# Changes to an antibody Fv against KhpA

The target was the RNA-binding protein KhpA from candidate phyla bacteria, possibly a single domain of it: MKSLLEYIVKSLVDNPEKVKIHVCEGKKTTLYEIEIDKEDIGKVIGKDGTTLDAINTLLSVSSVKNNRKSVLEIID

The starting Fv, with its heavy (HC) and light (LC) chains each numbered sequentially, was: VH: QVQLQQWGAGLLKPSETLSLTCAVYGGYFSGYIYSWIRQPPGKGLEWIGEIDQKGSTNYNPSLKSRVTMSVDTSKNQFSLKVSSVTAADTAVYFCARGNYYMRLAHVWGKGTTVTVSS VL: QSVLTQPPSASGTPGQRVSISCSGSSSNLEDSDVWWYQQLPGTAPKLLIFEDDARPSGVPDRFSGSKSGTSASLAISGLRSEDEADYYCAAYDDSSGSVVFGTGTKVTVL

Predicted starting complex, target first:
């Protein structure tokens, strides 16, 4: 999942070399902290959050198979 | 970096309305849940309420009758109003942003000190 | 109004382990995750623990959390002077439909 998320985010941004994905494992949830260039934040969130919602939807499909929630937060 | 900047009147008289605004810098407003938390001097944290980008609210039941929150997505801002203030409303007021799915307050403003004169 | 109960204070010397309890009810801690916040003097709270025992990036592994039933605990191992702060647990309370904070614990490093 980290590698898939990294691929997606790098594909959306102008500065893919600054993309870092931090994985924080909880009991039921995996938190993915997406560190990106500040000028790329809008490209990951998208208009009215639609891109971010699409990424979350993709992560939720994986959650059903793994019995875990995947949640993302954009930092920096 | 994503940052929350907050402002509003810091000194009020009893019966006035407290009004605070919080703005999101370095990121988009949409896709998150926004909250206000207050802390009276020398005391703990009290959750006031939360609002999403569509203006859907959820308030602390003990404060609900006096609290109104609003959003202005065109300015990446959300606001708090507390009516009919008393000395008990004297506190530091924090705005915060959390992940919509986990509802964690992950990014916090620096706080605004509000004093209600006795 | 629901609250999570914490001891008002805890103390230790550098290098010691300090534990902070958080007591709740069936409407919050039994079925909901606990968060922990650290508040250094004069600052806003910082998220320390989410989902009972998980640390976000930048939180040292000497901070650990646990939850069982209606109780949760934060432990600080290898206590350092910079850990002197107020600590709050938080959880969603299903009966009130709101977020509730703990009463807070002041940690003093002797």
């Amino acid at each position: 999942m980290k590698s898939l998320l990294e691929y997606i985010v790098k594909s959306l941004v102008d500065n893919p070399e600054k993309v870092k994905i931090h994985v924080c494992e909880g009991k039921k949830t995996t938190l993915y902290e997406i560190e990106i260039d500040k000028e790329d934040i809008g490209k990951v969130i998208g208009k009215d959050g639609t891109t971010l919602d699409a990424i979350n939807t993709l992560l939720s499909v994986s959650s059903v198979k793994n019995n875990r929630k995947s949640v993302l937060e954009i930092i920096d | 970096q994503v940052q929350l900047q907050q402002w509003g009147a810091g000194l009020l008289k009893p019966s006035e309305t407290l009004s605070l605004t919080c703005a999101v810098y370095g990121g988009y407003f949409s896709g998150y849940i926004y909250s206000w938390i207050r802390q009276p001097p020398g005391k703990g944290l009290e959750w006031i309420g939360e609002i999403d980008q569509k203006g859907s609210t959820n308030y602390n039941p003990s404060l609900k009758s006096r609290v109104t929150m609003s959003v202005d997505t065109s300015k990446n801002q959300f606001s708090l109003k507390v009516s009919s203030v008393t000395a008990a409303d004297t506190a530091v007021y924090f705005c915060a942003r959390g992940n919509y799915y986990m509802r964690l307050a992950h990014v916090w403003g620096k706080g605004t000190t509000v004093t209600v004169s006795s | 109004q629901s609250v999570l109960t914490q001891p008002p204070s805890a103390s230790g010397t550098p290098g010691q382990r300090v534990s902070i309890s958080c007591s709740g009810s069936s409407s919050n801690l039994e079925d909901s995750d606990v968060w922990w916040y650290q508040q250094l003097p004069g600052t806003a709270p910082k998220l320390l623990i989410f989902e009972d025992d998980a640390r976000p990036s930048g939180v040292p592994d000497r901070f650990s959390g646990s939850k069982s039933g209606t109780s949760a605990s934060l432990a600080i191992s290898g206590l350092r002077s910079e850990d002197e702060a107020d600590y709050y647990c938080a959880a969603y309370d299903d009966s009130s439909g709101s977020v509730v904070f703990g009463t807070g614990t002041k940690v003093t490093v002797l």

All structures and outcomes here were computed, and none was checked by experiment.

1. The first trial made the change HC N99->F, which was predicted to improve binding. In CDR-H3, the asparagine had rested against target V71 alone, whereas the phenylalanine spread across target L31, V71 and L72. These are nonpolar strand residues, and a ring probably covered them better than a short polar amide could. This variant became the parent sequence, the base for subsequent changes.

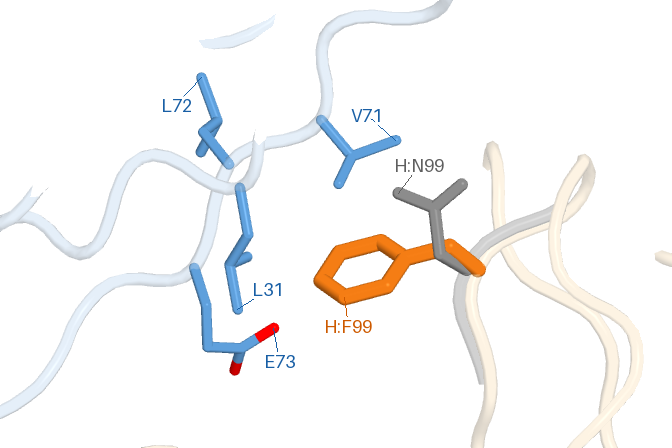
HC N99->F near target L31, V71 and L72, with the old binder laid onto the new pose, the old side chain gray, the new one orange and target residues blue. Dashes in these pictures mark polar contacts in a single prediction; the description keeps to bonds found in a majority of the models.

2. When HC Y28->S was put into CDR-H1, predicted affinity held. The tyrosine had lain against target G49, L52 and D53 and hydrogen-bonded to that aspartate. Serine kept the bond but gave up the packing, and HC Y32 lost its hydrogen bond to the backbone of target L72. Apparently a small hydroxyl side chain served about as well as the ring. The parent sequence stayed as it was.

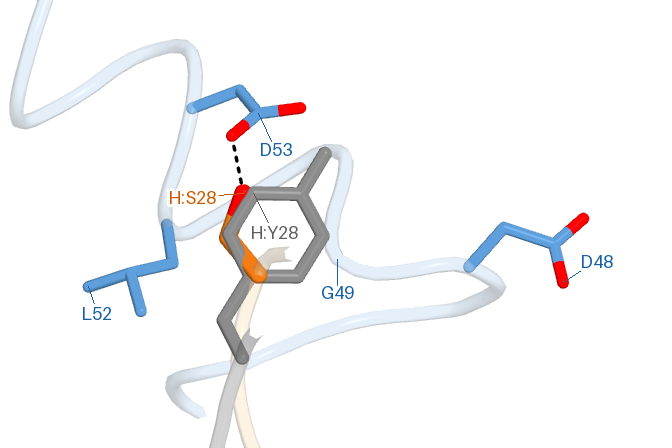
HC Y28->S with target D48, G49, L52 and D53.

3. The variant pairing HC Y100->K with HC Y101->E in CDR-H3 was computed to be affinity-enhancing. Neither residue at HC 100 made lasting contact with the target. At HC 101, glutamate packed against target K69 and V71 as tyrosine had, and added a backbone hydrogen bond to the lysine. That bond, or an acid near a positive charge, may have helped, but the two changes were not separated. Both were carried forward.

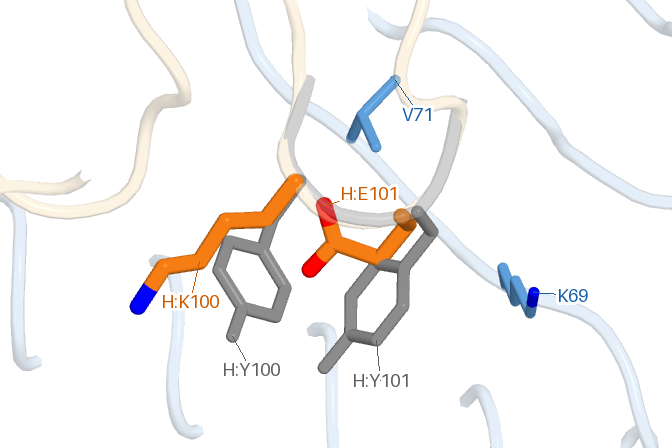
HC Y101->E and HC Y100->K with target K69 and V71.

4. Making HC Y28->S together with LC D33->L was expected to strengthen binding. In CDR-L1, leucine traded a salt bridge to target K28 for packing along target K27 and K28, plausibly on their hydrocarbon stems. The serine kept contact with target L52 and D53 while shedding the tyrosine's other contacts. Elsewhere, the salt bridge to target K27 passed from LC D52 to LC D53, and HC H106 settled against target E73. The serine's neutral result in trial 2 points toward the leucine, although the background had since changed. Both entered the parent sequence.

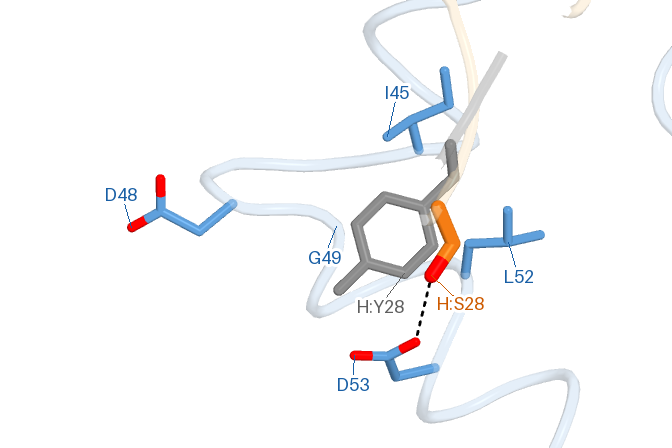
HC Y28->S with target I45, D48, G49, L52 and D53.

5. When HC R97->W, HC F99->Y, HC M102->N and LC A54->I went in together, predicted affinity fell sharply. The pose shifted, and tryptophan lay on target V71 where arginine had formed a salt bridge with target E73. The tyrosine kept target V71 but left target L31 and L72 for T29 and K69. Asparagine only grazed target T29, on which methionine had packed, and isoleucine met target G26. The lost charge pair, reduced nonpolar cover and added bulk in CDR-L2 were all plausible causes. None of the changes was kept.

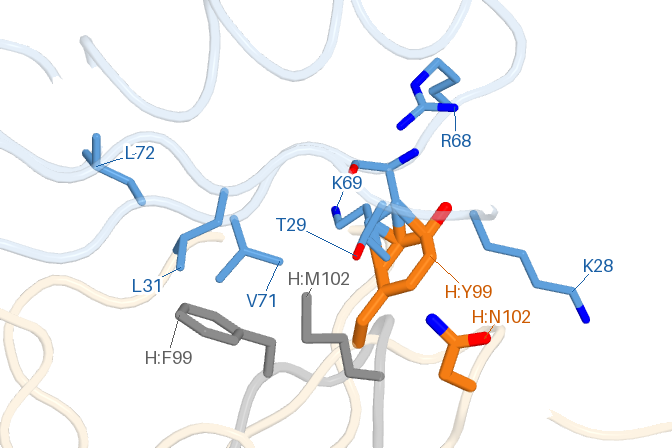
HC F99->Y and HC M102->N with target T29, L31, K69, V71 and L72.

6. The variant with HC Y32->H and HC E101->Q was modelled as affinity-preserving. The CDR-H1 tyrosine had only brushed target L72 and E73, and histidine made no persistent contact. Glutamine packed on target K69 and V71 like glutamate, with a backbone hydrogen bond to the lysine, suggesting that the negative charge was dispensable. Packing on target E73 passed from HC H106 to HC F99. The parent sequence was retained.

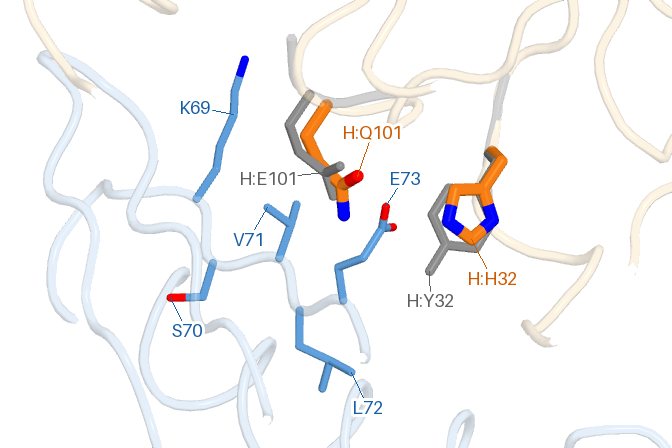
HC E101->Q and HC Y32->H with the target strand from K69 to E73.

7. With HC H106->R and LC F50->M, binding was predicted to stay about the same. The CDR-H3 histidine had simply leaned on target E73, while arginine formed salt bridges to target E33 and E73. However, HC R97 lost its own bridge to target E73, so the new pairing may have been largely an exchange. In the framework, methionine covered target C24 and L31 as phenylalanine had. Neither change was adopted.

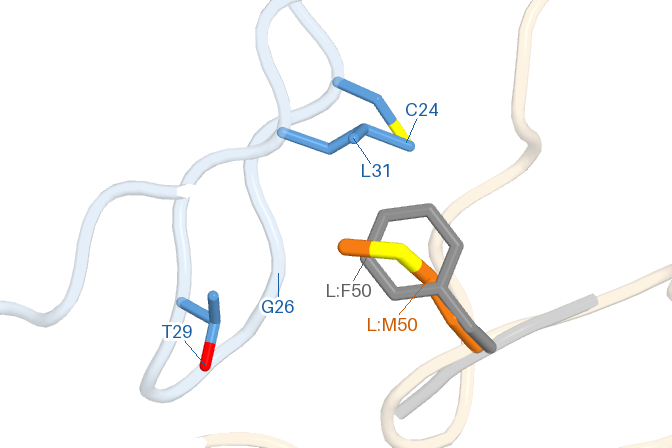
LC F50->M with target C24, G26, T29 and L31.

8. Putting LC D53->E into CDR-L2 left computed affinity level. The longer acid kept the salt bridge to target K27 and added packing against it, and LC D52 also paired with that lysine. Extra pairing with a flexible lysine often gains little, which may have been the case here. The parent sequence was unchanged.

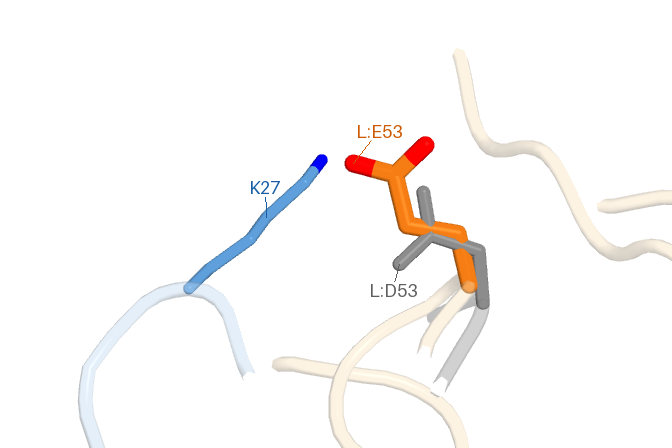
LC D53->E with target K27.

9. Variant LC A54->L was predicted to be strongly affinity-lowering. The CDR-L2 alanine had sat just at the edge of target E25 and G26. With leucine, the complex could not be placed reliably, so there were no new contacts to interpret. A reasonable inference was that a bulky side chain did not fit so near the target loop, in keeping with the isoleucine variant of trial 5. The change was dropped.

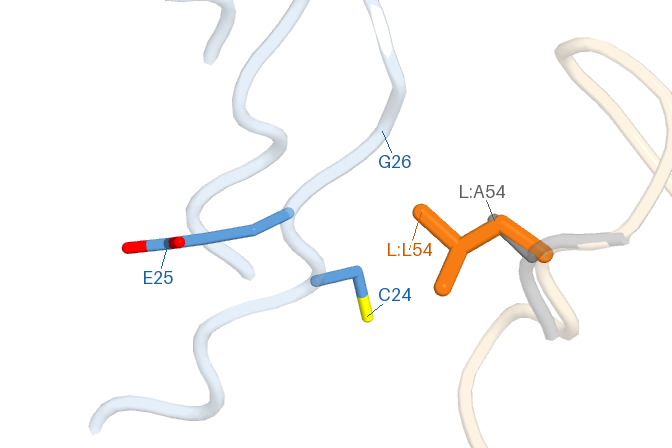
LC A54->L with target C24, E25 and G26.

10. Combining HC F99->I, HC M102->Q, HC H106->Y and LC F50->R was expected to leave binding much as it was. In a shifted pose, isoleucine held only target V71, but the new tyrosine reached target L31 and V71 as well as E73, perhaps replacing the lost ring. Glutamine kept the packing on target T29 and added a hydrogen bond. Arginine stayed on target L31 and hydrogen-bonded to target T29 and the backbone of target C24. HC Y25, HC F29 and HC Y32 gained contacts, while HC E101 and LC E51 lost some packing. This alternative arrangement was not carried forward.

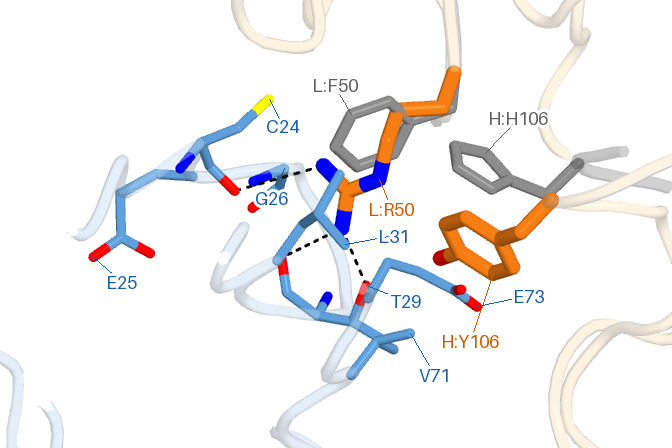
LC F50->R and HC H106->Y with target C24, T29, L31, V71 and E73.

11. When HC G26->R, HC H106->R, HC V107->A and LC D53->A were introduced, modelled affinity held steady. HC R26 formed a salt bridge with target D76, where glycine had only skimmed target I41 and I45. HC R106 again paired with target E33 and E73 as HC R97 let go. Neither alanine engaged the target, so the valine's faint touch on target E73 disappeared and LC D52 took over the bridge to target K27. The charge pairs seemed largely to substitute for one another, and the parent sequence stood.

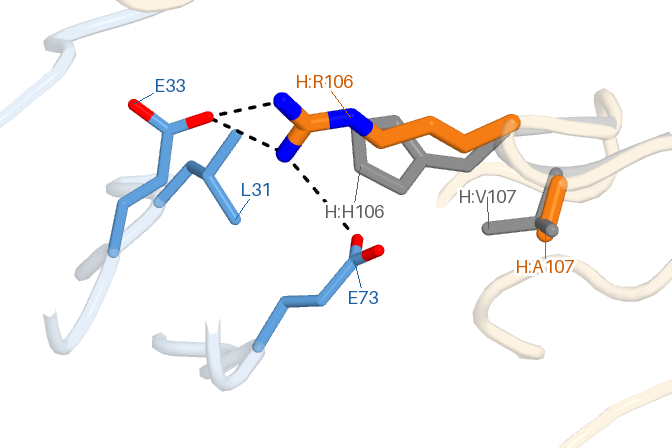
HC H106->R and HC V107->A with target L31, E33 and E73.

12. Variant LC A54->G came out as affinity-enhancing in the prediction. Glycine, like alanine, hardly met target E25 and G26, and the differences lay in its neighbours. LC E51 gained a main-chain to main-chain hydrogen bond with target K27, and LC F50 reached target E25. Farther off, HC F99 replaced HC H106 against target E73. Removing the methyl group, or freeing the backbone, probably let CDR-L2 fit the target loop more closely, which would also explain the poor showing of larger residues here. The glycine joined the parent sequence.

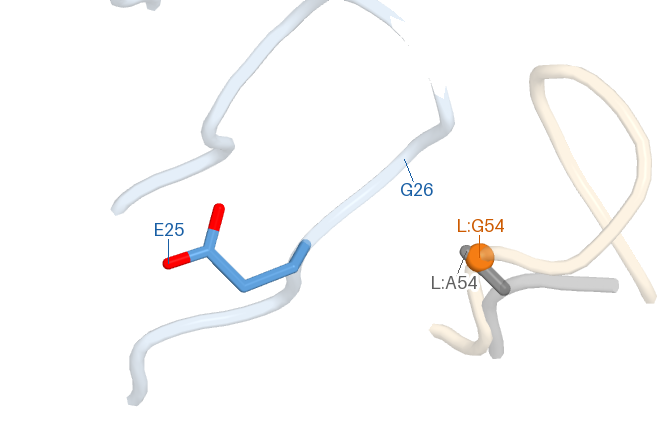
LC A54->G with target E25 and G26.

13. Making HC G27->Q and HC S30->N in CDR-H1 was predicted to have little effect on binding. Glutamine packed on target L52, where glycine had only approached target I45, and asparagine lost the serine's slight contact with target D53. These small differences on the target's helical side either cancelled or mattered little. Neither change was kept.

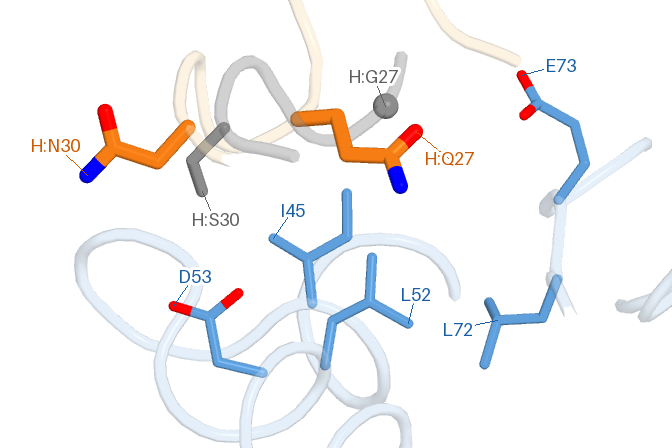
HC G27->Q and HC S30->N with target I45, L52 and D53.

14. With HC F99->K and LC F50->S in the binder, computed affinity dropped steeply. The HC ring had covered target L31, V71, L72 and E73, and the LC ring target C24, E25, G26 and L31. No trustworthy pose emerged without them. A charged residue and a small polar one presumably could not replace that packing, though the loss could not be divided between them. The parent sequence kept both phenylalanines.

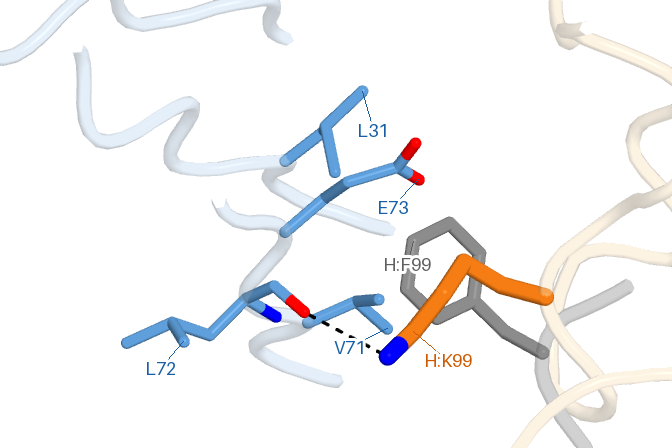
HC F99->K with target L31, V71, L72 and E73.

15. The variant carrying HC Y32->H, HC S56->N, LC L29->I and LC E51->D was modelled as affinity-lowering. HC 56 and LC 29 had no stable target contact before or after, and HC 32 remained marginal. The CDR-L2 glutamate had lain along target G26 through T29. Aspartate preserved most of its hydrogen bonds, but lost one to the backbone of target K27 and packed only on target G26. Its shorter reach was the likeliest cause, though it was not tested alone. New contacts from HC S30, HC E101 and HC M102 did not compensate, and the variant was set aside.

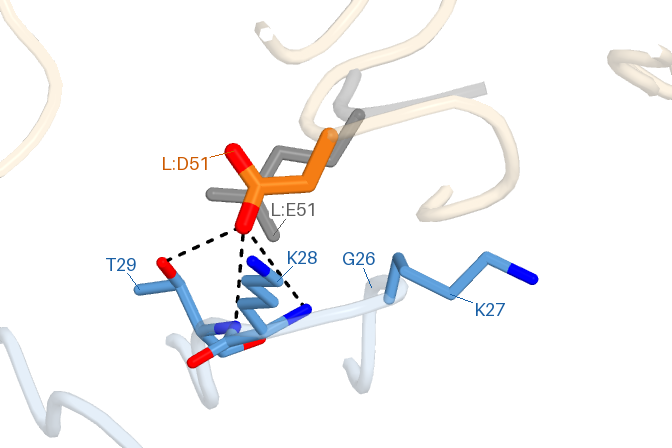
LC E51->D with target G26, K27, K28 and T29.

16. Bringing together HC Y32->H, HC E101->Q, HC A105->P and LC D53->E was predicted to improve binding. Glutamate at HC 101 had packed only on target K69, and glutamine added a backbone hydrogen bond to it and contact with target V71. HC S28 and HC S30 both gained hydrogen bonds to target D53. The other changed positions touched the target faintly or not at all. Proline may have stiffened CDR-H3, and it was the only change not already seen in the neutral trials 6 and 8, but those used an earlier background and did not isolate its effect. All four entered the parent sequence.

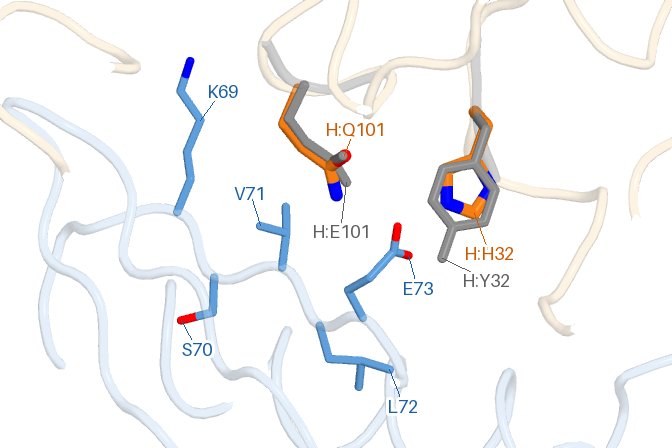
HC E101->Q and HC Y32->H with target K69, S70, V71, L72 and E73.

17. When HC F99->G was put in, predicted affinity fell a long way. Glycine kept none of the ring's contacts with target L31, V71, L72 and E73. Hydrogen bonds from HC Q1, HC S30 and HC Q101 also vanished, and gains such as HC M102 on target V71 did not make up the difference. As a lone change, this supported the inference from trial 1 that the ring anchored the interface. It was not adopted.

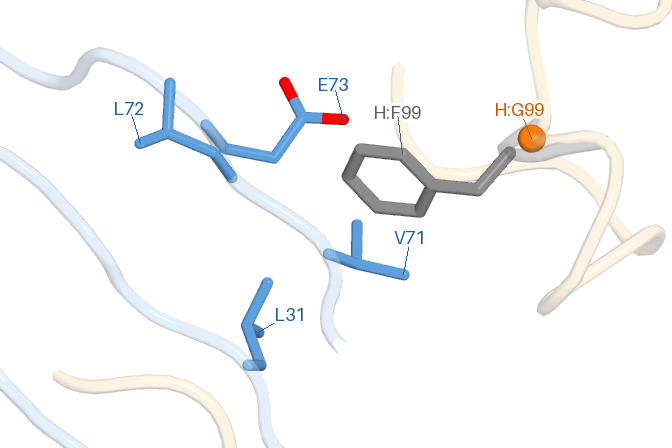
HC F99->G with target L31, V71, L72 and E73.

The best design was the parent sequence from trial 16, with a confidently modelled interface and far better predicted binding than the start. It carried HC Y28->S, Y32->H, N99->F, Y100->K, Y101->Q and A105->P, along with LC D33->L, D53->E and A54->G.

Its sequence was: VH: QVQLQQWGAGLLKPSETLSLTCAVYGGSFSGHIYSWIRQPPGKGLEWIGEIDQKGSTNYNPSLKSRVTMSVDTSKNQFSLKVSSVTAADTAVYFCARGFKQMRLPHVWGKGTTVTVSS VL: QSVLTQPPSASGTPGQRVSISCSGSSSNLEDSLVWWYQQLPGTAPKLLIFEDEGRPSGVPDRFSGSKSGTSASLAISGLRSEDEADYYCAAYDDSSGSVVFGTGTKVTVL

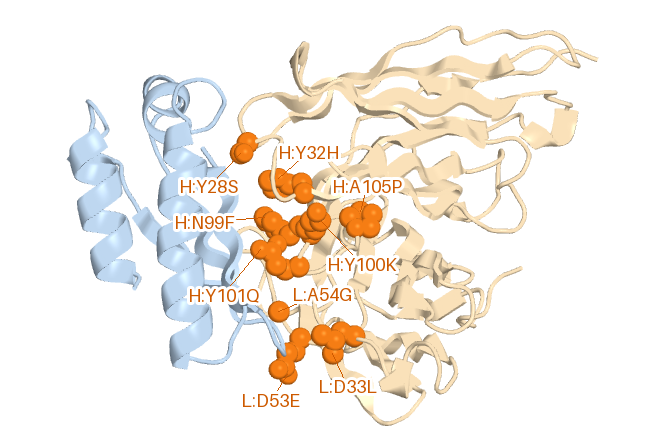
The whole final complex, with the target pale blue, the binder pale orange and the side chains that differ from the start as orange spheres.

Overall, the predictions favored nonpolar cover over target L31, V71 and L72, best supplied by phenylalanine at HC 99. Isoleucine was tolerated there in a combination that placed another ring nearby. Along target C24 to T29, they favored glutamate at LC 51 to hydrogen-bond with the backbone, glycine at LC 54, and a side chain at LC 50 large enough to reach target L31, as phenylalanine, methionine and arginine all did.

Around that core, the favored design had an arginine paired with target E73, HC Q101 against target K69 and V71, LC L33 along target K27 and K28, and serines bonding to target D53 (HC 28 and 30) and target E33 (LC 57). Variants with extra salt bridges brought no predicted gain. The predictions argued most clearly against stripping the side chain from HC 99 or adding bulk at LC 54 and, from combined changes only, against shortening LC E51 or making LC 50 small and polar.